# Designing a nanobody against an Acetobacteraceae acetyltransferase

The target is an acetyltransferase from Acetobacteraceae, possibly a single domain of it.

Target sequence: MTDAEILGAQAPKHAVIYRDGDAVGMLLPITTSVWEVHCGAASAMRGKAALAAFRRLLSEFWFDHPEVQELIGVMKSEHLCARYNAARLGFERVNTSPIAWPDGTVRETADYRMKRP

Starting nanobody, numbered sequentially along the chain: EVQLVESGGGLVQPGGSLRLSCAASGFDISLNDMAWFRQAPGKEREGVSGIDPDDGSTYYADSVKGRFTISSDNAKNTVYLQMNSLRPEDTAVYYCARAVFRTPDGLSLGGFTYWGKGTLVTVSS

Backbone model:
């Protein structure tokens, strides 16, 4: 599967992409030291295997980007498996906000944050 | 905290011009995809223009090509939309956005996107 198929959208050109098997991490700077992260995995890659792959991706990112101090993950509240993996990776839920999406719908979105270990 | 504040909207006659501004805080526009969208009454929000932070490439909806120009001033952390030769169908609330995902044409957004409150542009005699 392509990165875009796993992520569900085409990544921007300036995105930093990490891949471990069928797990993909896409990272985008918000500031030099605060970046936003989006993760996905093929549906066959679940549970402990997906979590281990995401841990490897993040470990690689932290090594490659010593300037980054904090990651922000934003997830739809109804995506319990994604939120479960974020907590297991060390993200803390800090907020839930209703966010307007380009299709005009308002959806509950959970904000997650992780500081550099 | 990410904030986007649009300004410069108003009432203008057909054929006139306006310059919209989008002041950003809490993030660097030089590191992020920025876009303008608009929403006319009773219609869906549509992409108007976008700018790629890496190479400065710009994107325009067919309905505005040749009339609208997107630009940025990284020192002021501000994005602009110069709107010339305005038509009544350009009447809409104009929104500035910081995109997380963008289609290759630069005009559609996916996933979580930061939006401003919008600024109203009315083109009328």
């Amino acid at each position: 599967m392509t990165d875009a198929e796993i992520l569900g959208a085409q990544a921007p050109k300036h995105a930093v992409i990490y891949r471990d098997g069928d797990a993909v991490g896409m990272l985008l700077p918000i500031t030099t030291s605060v970046w936003e992260v989006h993760c996905g995995a093929a549906s066959a890659m679940r549970g402990k295997a997906a979590l281990a792959a995401f841990r490897r991706l993040l470990s690689e990112f932290w090594f490659d980007h010593p300037e980054v101090q904090e990651l922000i993950g934003v997830m739809k509240s109804e995506h319990l498996c994604a939120r479960y993996n974020a907590a297991r990776l060390g993200f803390e839920r800090v907020n839930t906000s209703p966010i307007a999406w380009p299709d005009g719908t308002v959806r509950e979105t959970a904000d997650y944050r992780m500081k550099r270990p | 905290e990410v904030q986007l504040v649009e300004s410069g909207g108003g009432l203008v006659q057909p054929g006139g011009s306006l310059r919209l501004s989008c002041a950003a805080s809490g993030f660097d526009i030089s590191l992020n995809d920025m876009a303008w969208f608009r929403q006319a009454p009773g219609k869906e929000r549509e992409g108007v223009s976008g700018i790629d932070p890496d190479d400065g490439s710009t994107y325009y909806a067919d309905s505005v090509k040749g009339r609208f120009t997107i630009s940025s001033d990284n020192a002021k952390n501000t994005v602009y939309l110069q709107m010339n030769s305005l038509r009544p169908e350009d009447t809409a609330v104009y929104y500035c956005a910081r995109a997380v995902f963008r289609t290759p044409d630069g005009l559609s957004l996916g996933g979580f996107t930061y939006w401003g409150k919008g600024t109203l542009v009315t083109v009328s005699s």

Every structure and binding outcome here was computed, and none was measured in an experiment.

Step 1. Bottom line on Leu31→Gln with Asp54→Glu: poorer predicted binding than the starting design, which was the first reference. In CDR1, the binder's Leu31 had rested against target Pro29 and Thr31 while its backbone hydrogen-bonded to target His14. In CDR2, Asp54 had touched the same histidine and hydrogen-bonded to its backbone. The new design could not be placed reliably on the target. Glutamine makes a nonpolar contact polar, and glutamate holds its charge farther from the backbone, so either could have been responsible. Neither was kept.

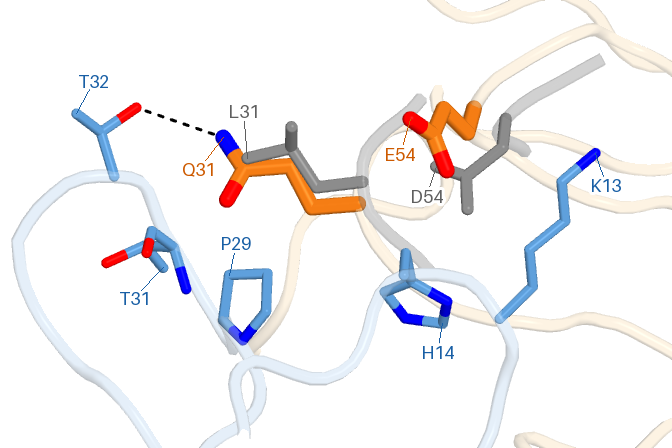
Leu31→Gln and Asp54→Glu near target Lys13, His14, Pro29 and Thr31, with old side chains in gray, new ones in orange and target residues in blue. The close-ups each come from a single predicted structure, whose polar contacts are dashed; only those that persist from model to model count as bonds in the text.

Step 2. Here Pro53→Leu with Val100→Leu lowered predicted binding. The binder's Pro53, in CDR2, had lain against target His14, and its Val100, in CDR3, against Leu28 and His38 on the target's strands. With both leucines present, no dependable binding pose emerged. Each replacement put a larger side chain into an existing contact, so crowding was a plausible cause, but the two effects could not be separated. The reference stayed.

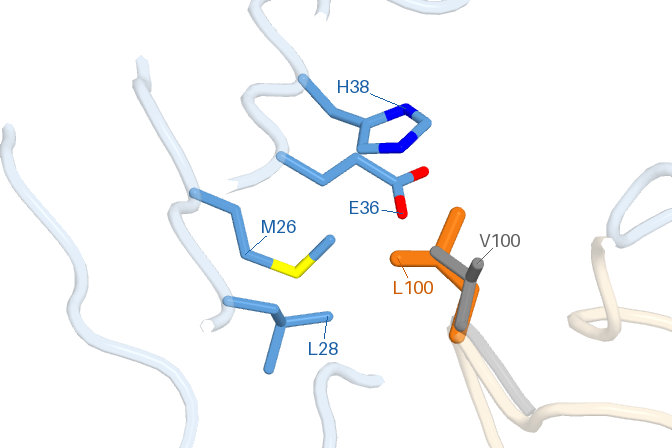
Val100→Leu with target Met26, Leu28, Glu36 and His38.

Step 3. In this binder, Leu31→Val reduced predicted binding, and it was dropped. Leucine's contacts with target Pro29 and Thr31, and its backbone bond to target His14, gave way to an uncertain pose. Valine is also nonpolar, but it is shorter and branches next to the backbone. This single replacement suggested that the position needed leucine's reach and shape as well as its hydrophobicity.

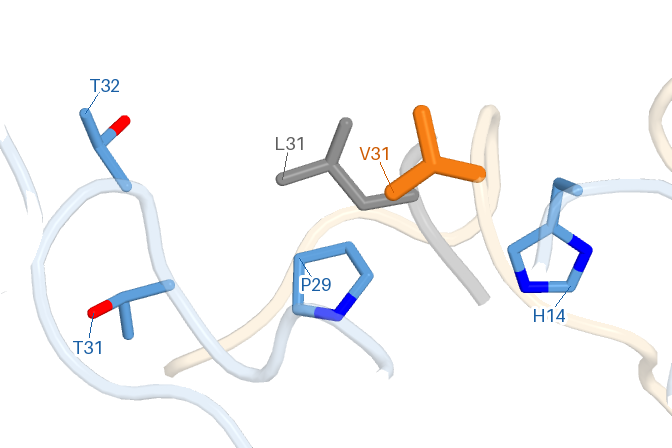
Leu31→Val with target His14, Pro29, Thr31 and Thr32.

Step 4. Bottom line on Arg98→Tyr: weaker predicted binding. The binder's Arg98, at the base of CDR3, had formed a salt bridge with Glu36 on a target strand. Tyrosine can donate a hydrogen bond but has no positive charge to offer a carboxylate, and the variant had no convincing placement. The charge pair probably helped to anchor the nanobody, and arginine was retained.

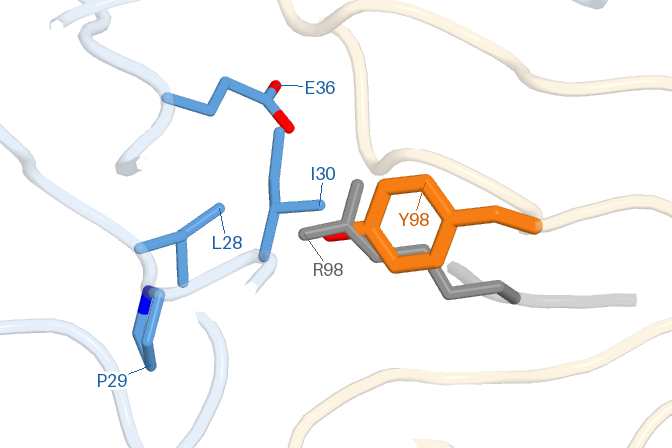
Arg98→Tyr with target Leu28, Pro29, Ile30 and Glu36.

Step 5. Here Asn32→Ser kept predicted binding about steady. The binder's Asn32, in CDR1, had hydrogen-bonded to the backbone of target Pro29, whereas the shorter serine only grazed Pro29 and His14. Contacts with target His14 also shifted: the binder's Asp52 gained a hydrogen bond to it, while Leu31 lost its backbone bond and Pro53 lost its contact. The new bond may have offset the losses. With no clear advantage, serine was not adopted.

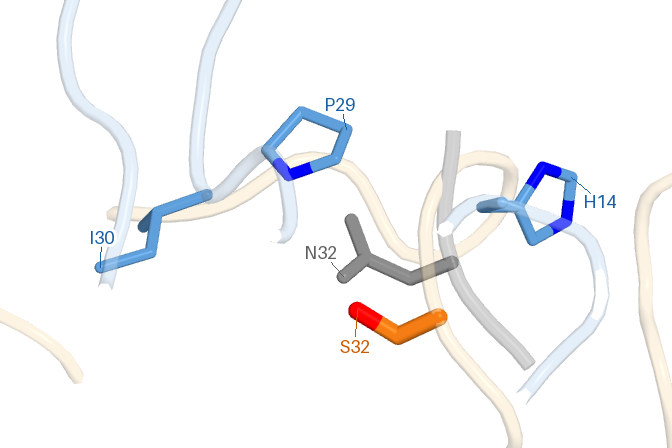
Asn32→Ser with target His14, Pro29 and Ile30.

Step 6. In this binder, Asp28→Gly weakened predicted binding. The binder's Asp28, in CDR1, had made a main-chain hydrogen bond with the backbone of target Ile30, and the variant's position on the target was unresolved. Glycine can make the same bond in principle, but it also gives the chain much more freedom. The aspartate may therefore have helped to hold CDR1 in the shape that pairing required. It stayed in the reference.

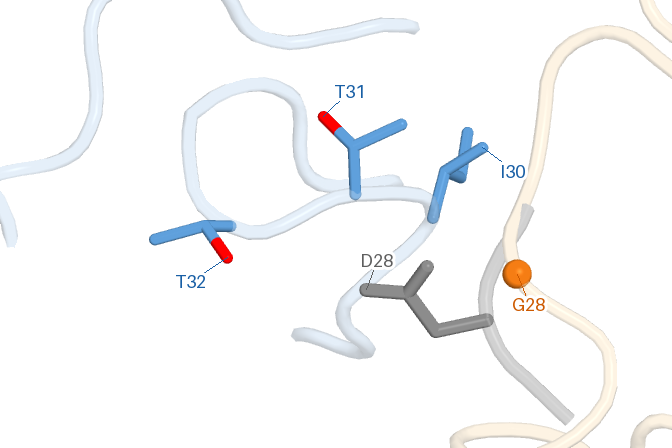
Asp28→Gly with target Ile30, Thr31 and Thr32.

Step 7. Bottom line on Phe27→Asp with Leu31→Phe: poorer predicted binding. In CDR1, the binder's Phe27 had covered target Ile30, and Leu31 had fitted against target Pro29 and Thr31. No trustworthy complex was obtained after the change. Aspartate put a charge where a nonpolar ring had met isoleucine, and phenylalanine may have been too bulky for leucine's place. The blame could not be divided, and both were discarded.

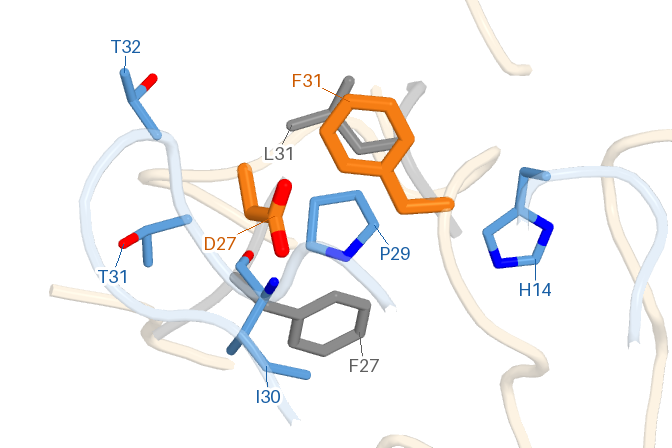
Phe27→Asp and Leu31→Phe with target His14, Pro29, Ile30, Thr31 and Thr32.

Step 8. Here Leu109→Pro raised predicted binding. The binder's Leu109, in CDR3, had only brushed target Pro102, and the proline made no lasting contact at all. Elsewhere, the binder's Phe112 gained a main-chain hydrogen bond with the backbone of target Ala100, while its Asp55 lost a salt bridge with target Lys13. Since proline restricts the backbone, the benefit probably came indirectly, through the shape of CDR3. This design became the reference.

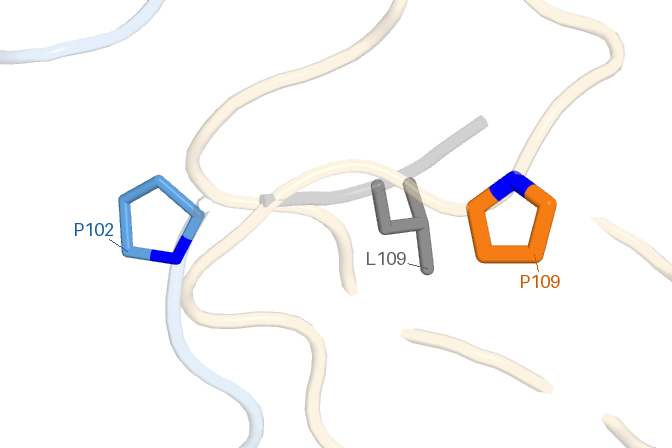
Leu109→Pro with target Pro102.

Step 9. In this binder, Phe112→Glu reduced predicted binding. In the new reference, this CDR3 ring had touched target His38, Ile99, Trp101 and Pro102, and its backbone had bonded to target Ala100. The glutamate variant did not settle into a credible pose. A carboxylate is costly to remove from water and would gain little on such a largely nonpolar surface, which likely explained the result. Phenylalanine was retained.

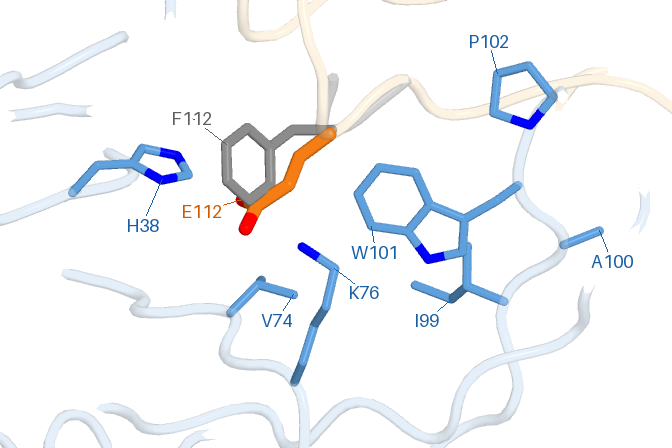
Phe112→Glu with target His38, Val74, Ile99, Trp101 and Pro102.

Step 10. Bottom line on Tyr59→Gly: weaker predicted binding, with no reliable placement of the nanobody. The binder's Tyr59, in CDR2, had made no persistent contact with the target, so the contacts did not explain the outcome. Exchanging a large ring for glycine may have loosened the structure supporting that loop. The reference was unchanged.

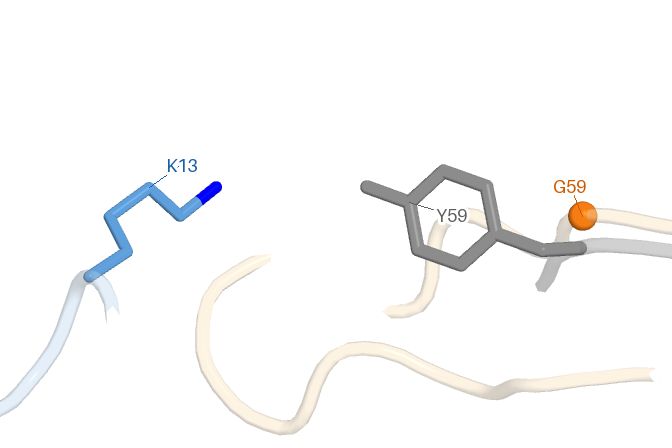
Tyr59→Gly with target Lys13.

Step 11. Here Gly111→Pro improved predicted binding. The glycine, in CDR3, had merely skimmed target Ala100, Trp101 and Pro102, whereas the proline ring settled against target Ala9 and Trp101. The binder's Arg102 gained a main-chain hydrogen bond with target Gln10 and a contact with target Pro12, and its Phe112 reached target Met75. In exchange, the binder's Phe101 left target Gln10 and Ala11, and Phe112 gave up its bond to target Ala100. Proline plausibly helped both by adding nonpolar surface beside the tryptophan and by stiffening the loop. It joined Pro109 in the reference.

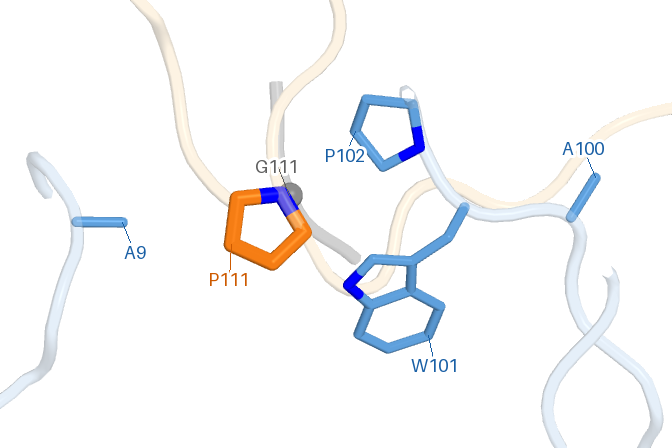
Gly111→Pro with target Ala9, Ala100, Trp101 and Pro102.

Step 12. In this binder, Pro53→Ser boosted predicted binding. Proline had simply leaned on target His14, but serine hydrogen-bonded to it. The binder's Arg102 also gained contacts with target Ala11 and Lys13, although this brought it close to the lysine's like charge. A small polar residue seemed to suit the histidine, whose ring can donate or accept hydrogen bonds. The leucine tried here in step 2 had no such side-chain chemistry, though it was never tested alone. Ser53 was carried forward.

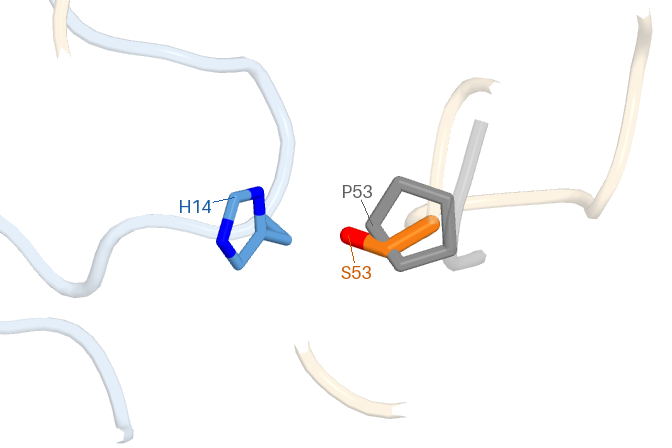
Pro53→Ser with target His14.

Step 13. Bottom line on Gly110→Glu: much poorer predicted binding. The glycine, between the binder's Pro109 and Pro111, had no stable contact with the target, and glutamate came only into light contact with target Ala9 and Pro102. Meanwhile the binder's Arg102 lost its packing against target Gln10 and Ala11 and moved away from the charge of target Lys13. Glycine can adopt backbone angles that other residues resist, so the replacement may have distorted CDR3, besides placing a charge near nonpolar residues. Gly110 stayed.

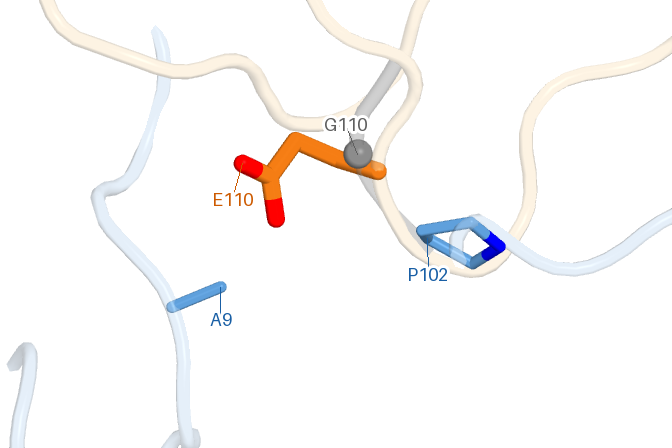
Gly110→Glu with target Ala9 and Pro102.

Step 14. Here Phe112→Gly lowered predicted binding. By now the binder's ring lay against target His38, Val74, Met75 and Thr109, all on strands, and glycine kept no steady hold on any of them. The binder's Pro111 also lost target Trp101, and its framework residue Trp115 lost its packing against target Ala100. Together with step 9, this suggested that a large ring was needed to fill the site and support neighboring contacts. The replacement was not kept.

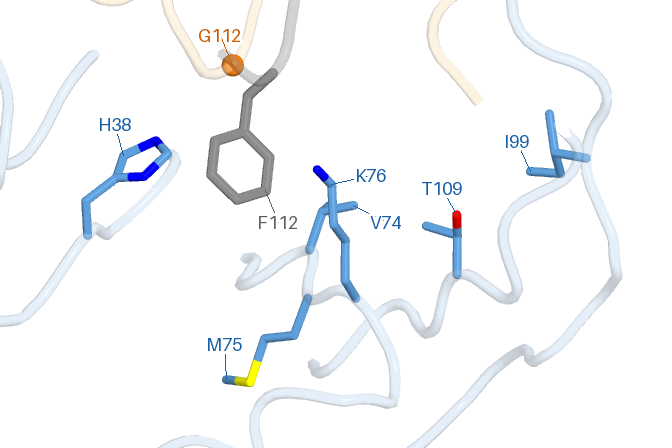
Phe112→Gly with target His38, Val74, Met75 and Thr109.

Step 15. In this binder, Asp54→Ser with Phe112→Tyr strengthened predicted binding. In the reference, the binder's Asp54 had touched target Lys13, and serine touched both Lys13 and His14. Tyrosine kept the ring's contacts with target His38, Val74, Met75 and Thr109 and added target Trp101. The smaller serine may have fitted the target's loop more closely, while tyrosine preserved the aromatic surface missing in steps 9 and 14. Neither was tested alone, so the credit belonged to the pair, and both were kept.

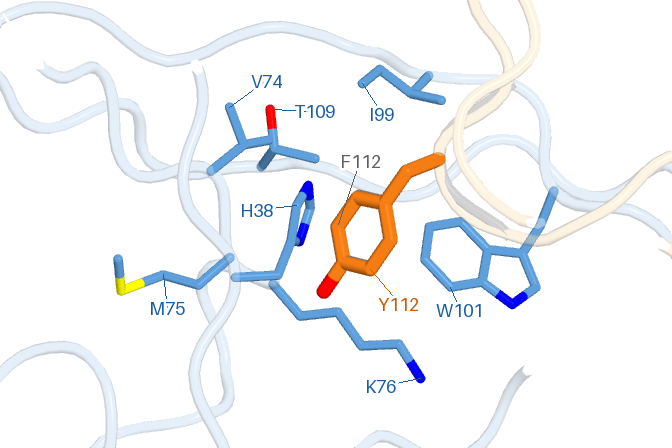
Phe112→Tyr with target His38, Val74, Met75, Trp101 and Thr109.

The design from step 15 was the best overall. It carried Pro53→Ser, Asp54→Ser, Leu109→Pro, Gly111→Pro and Phe112→Tyr, had a confidently modelled interface, and was predicted to bind far better than the start.

Final sequence: EVQLVESGGGLVQPGGSLRLSCAASGFDISLNDMAWFRQAPGKEREGVSGIDSSDGSTYYADSVKGRFTISSDNAKNTVYLQMNSLRPEDTAVYYCARAVFRTPDGLSPGPYTYWGKGTLVTVSS

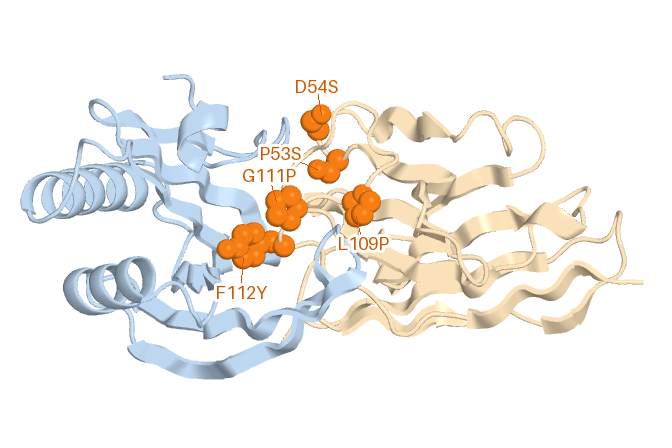
The whole final complex, with the target in pale blue, the binder in pale orange and the side chains that differ from the start as orange spheres.

For this target, the predictions favored keeping CDR1 intact along the strand from target Pro29 to Thr31, with the binder's Phe27 and Leu31 providing nonpolar contact and Asp28 pairing through its backbone. Position 32 accepted asparagine or serine. In CDR2, they favored a small hydrogen-bonding residue at 53 for target His14, and the best design also had serine at 54 and Asp52 paired with target Lys13.

In CDR3, they favored a positive charge at 98 for target Glu36 and an aromatic ring at 112 for the surface around target His38, Val74 and Met75. Nonpolar Val100 and Phe101 covered target Leu28 and Met26, respectively, while the binder's Arg102 lay along the loop around target Gln10. Prolines at 109 and 111, with glycine between them, appeared to give CDR3 a suitable shape. The predictions argued against shortening the binder's Leu31, removing the charge at 98, placing glutamate at 110 or 112, and introducing glycine at 28, 59 or 112.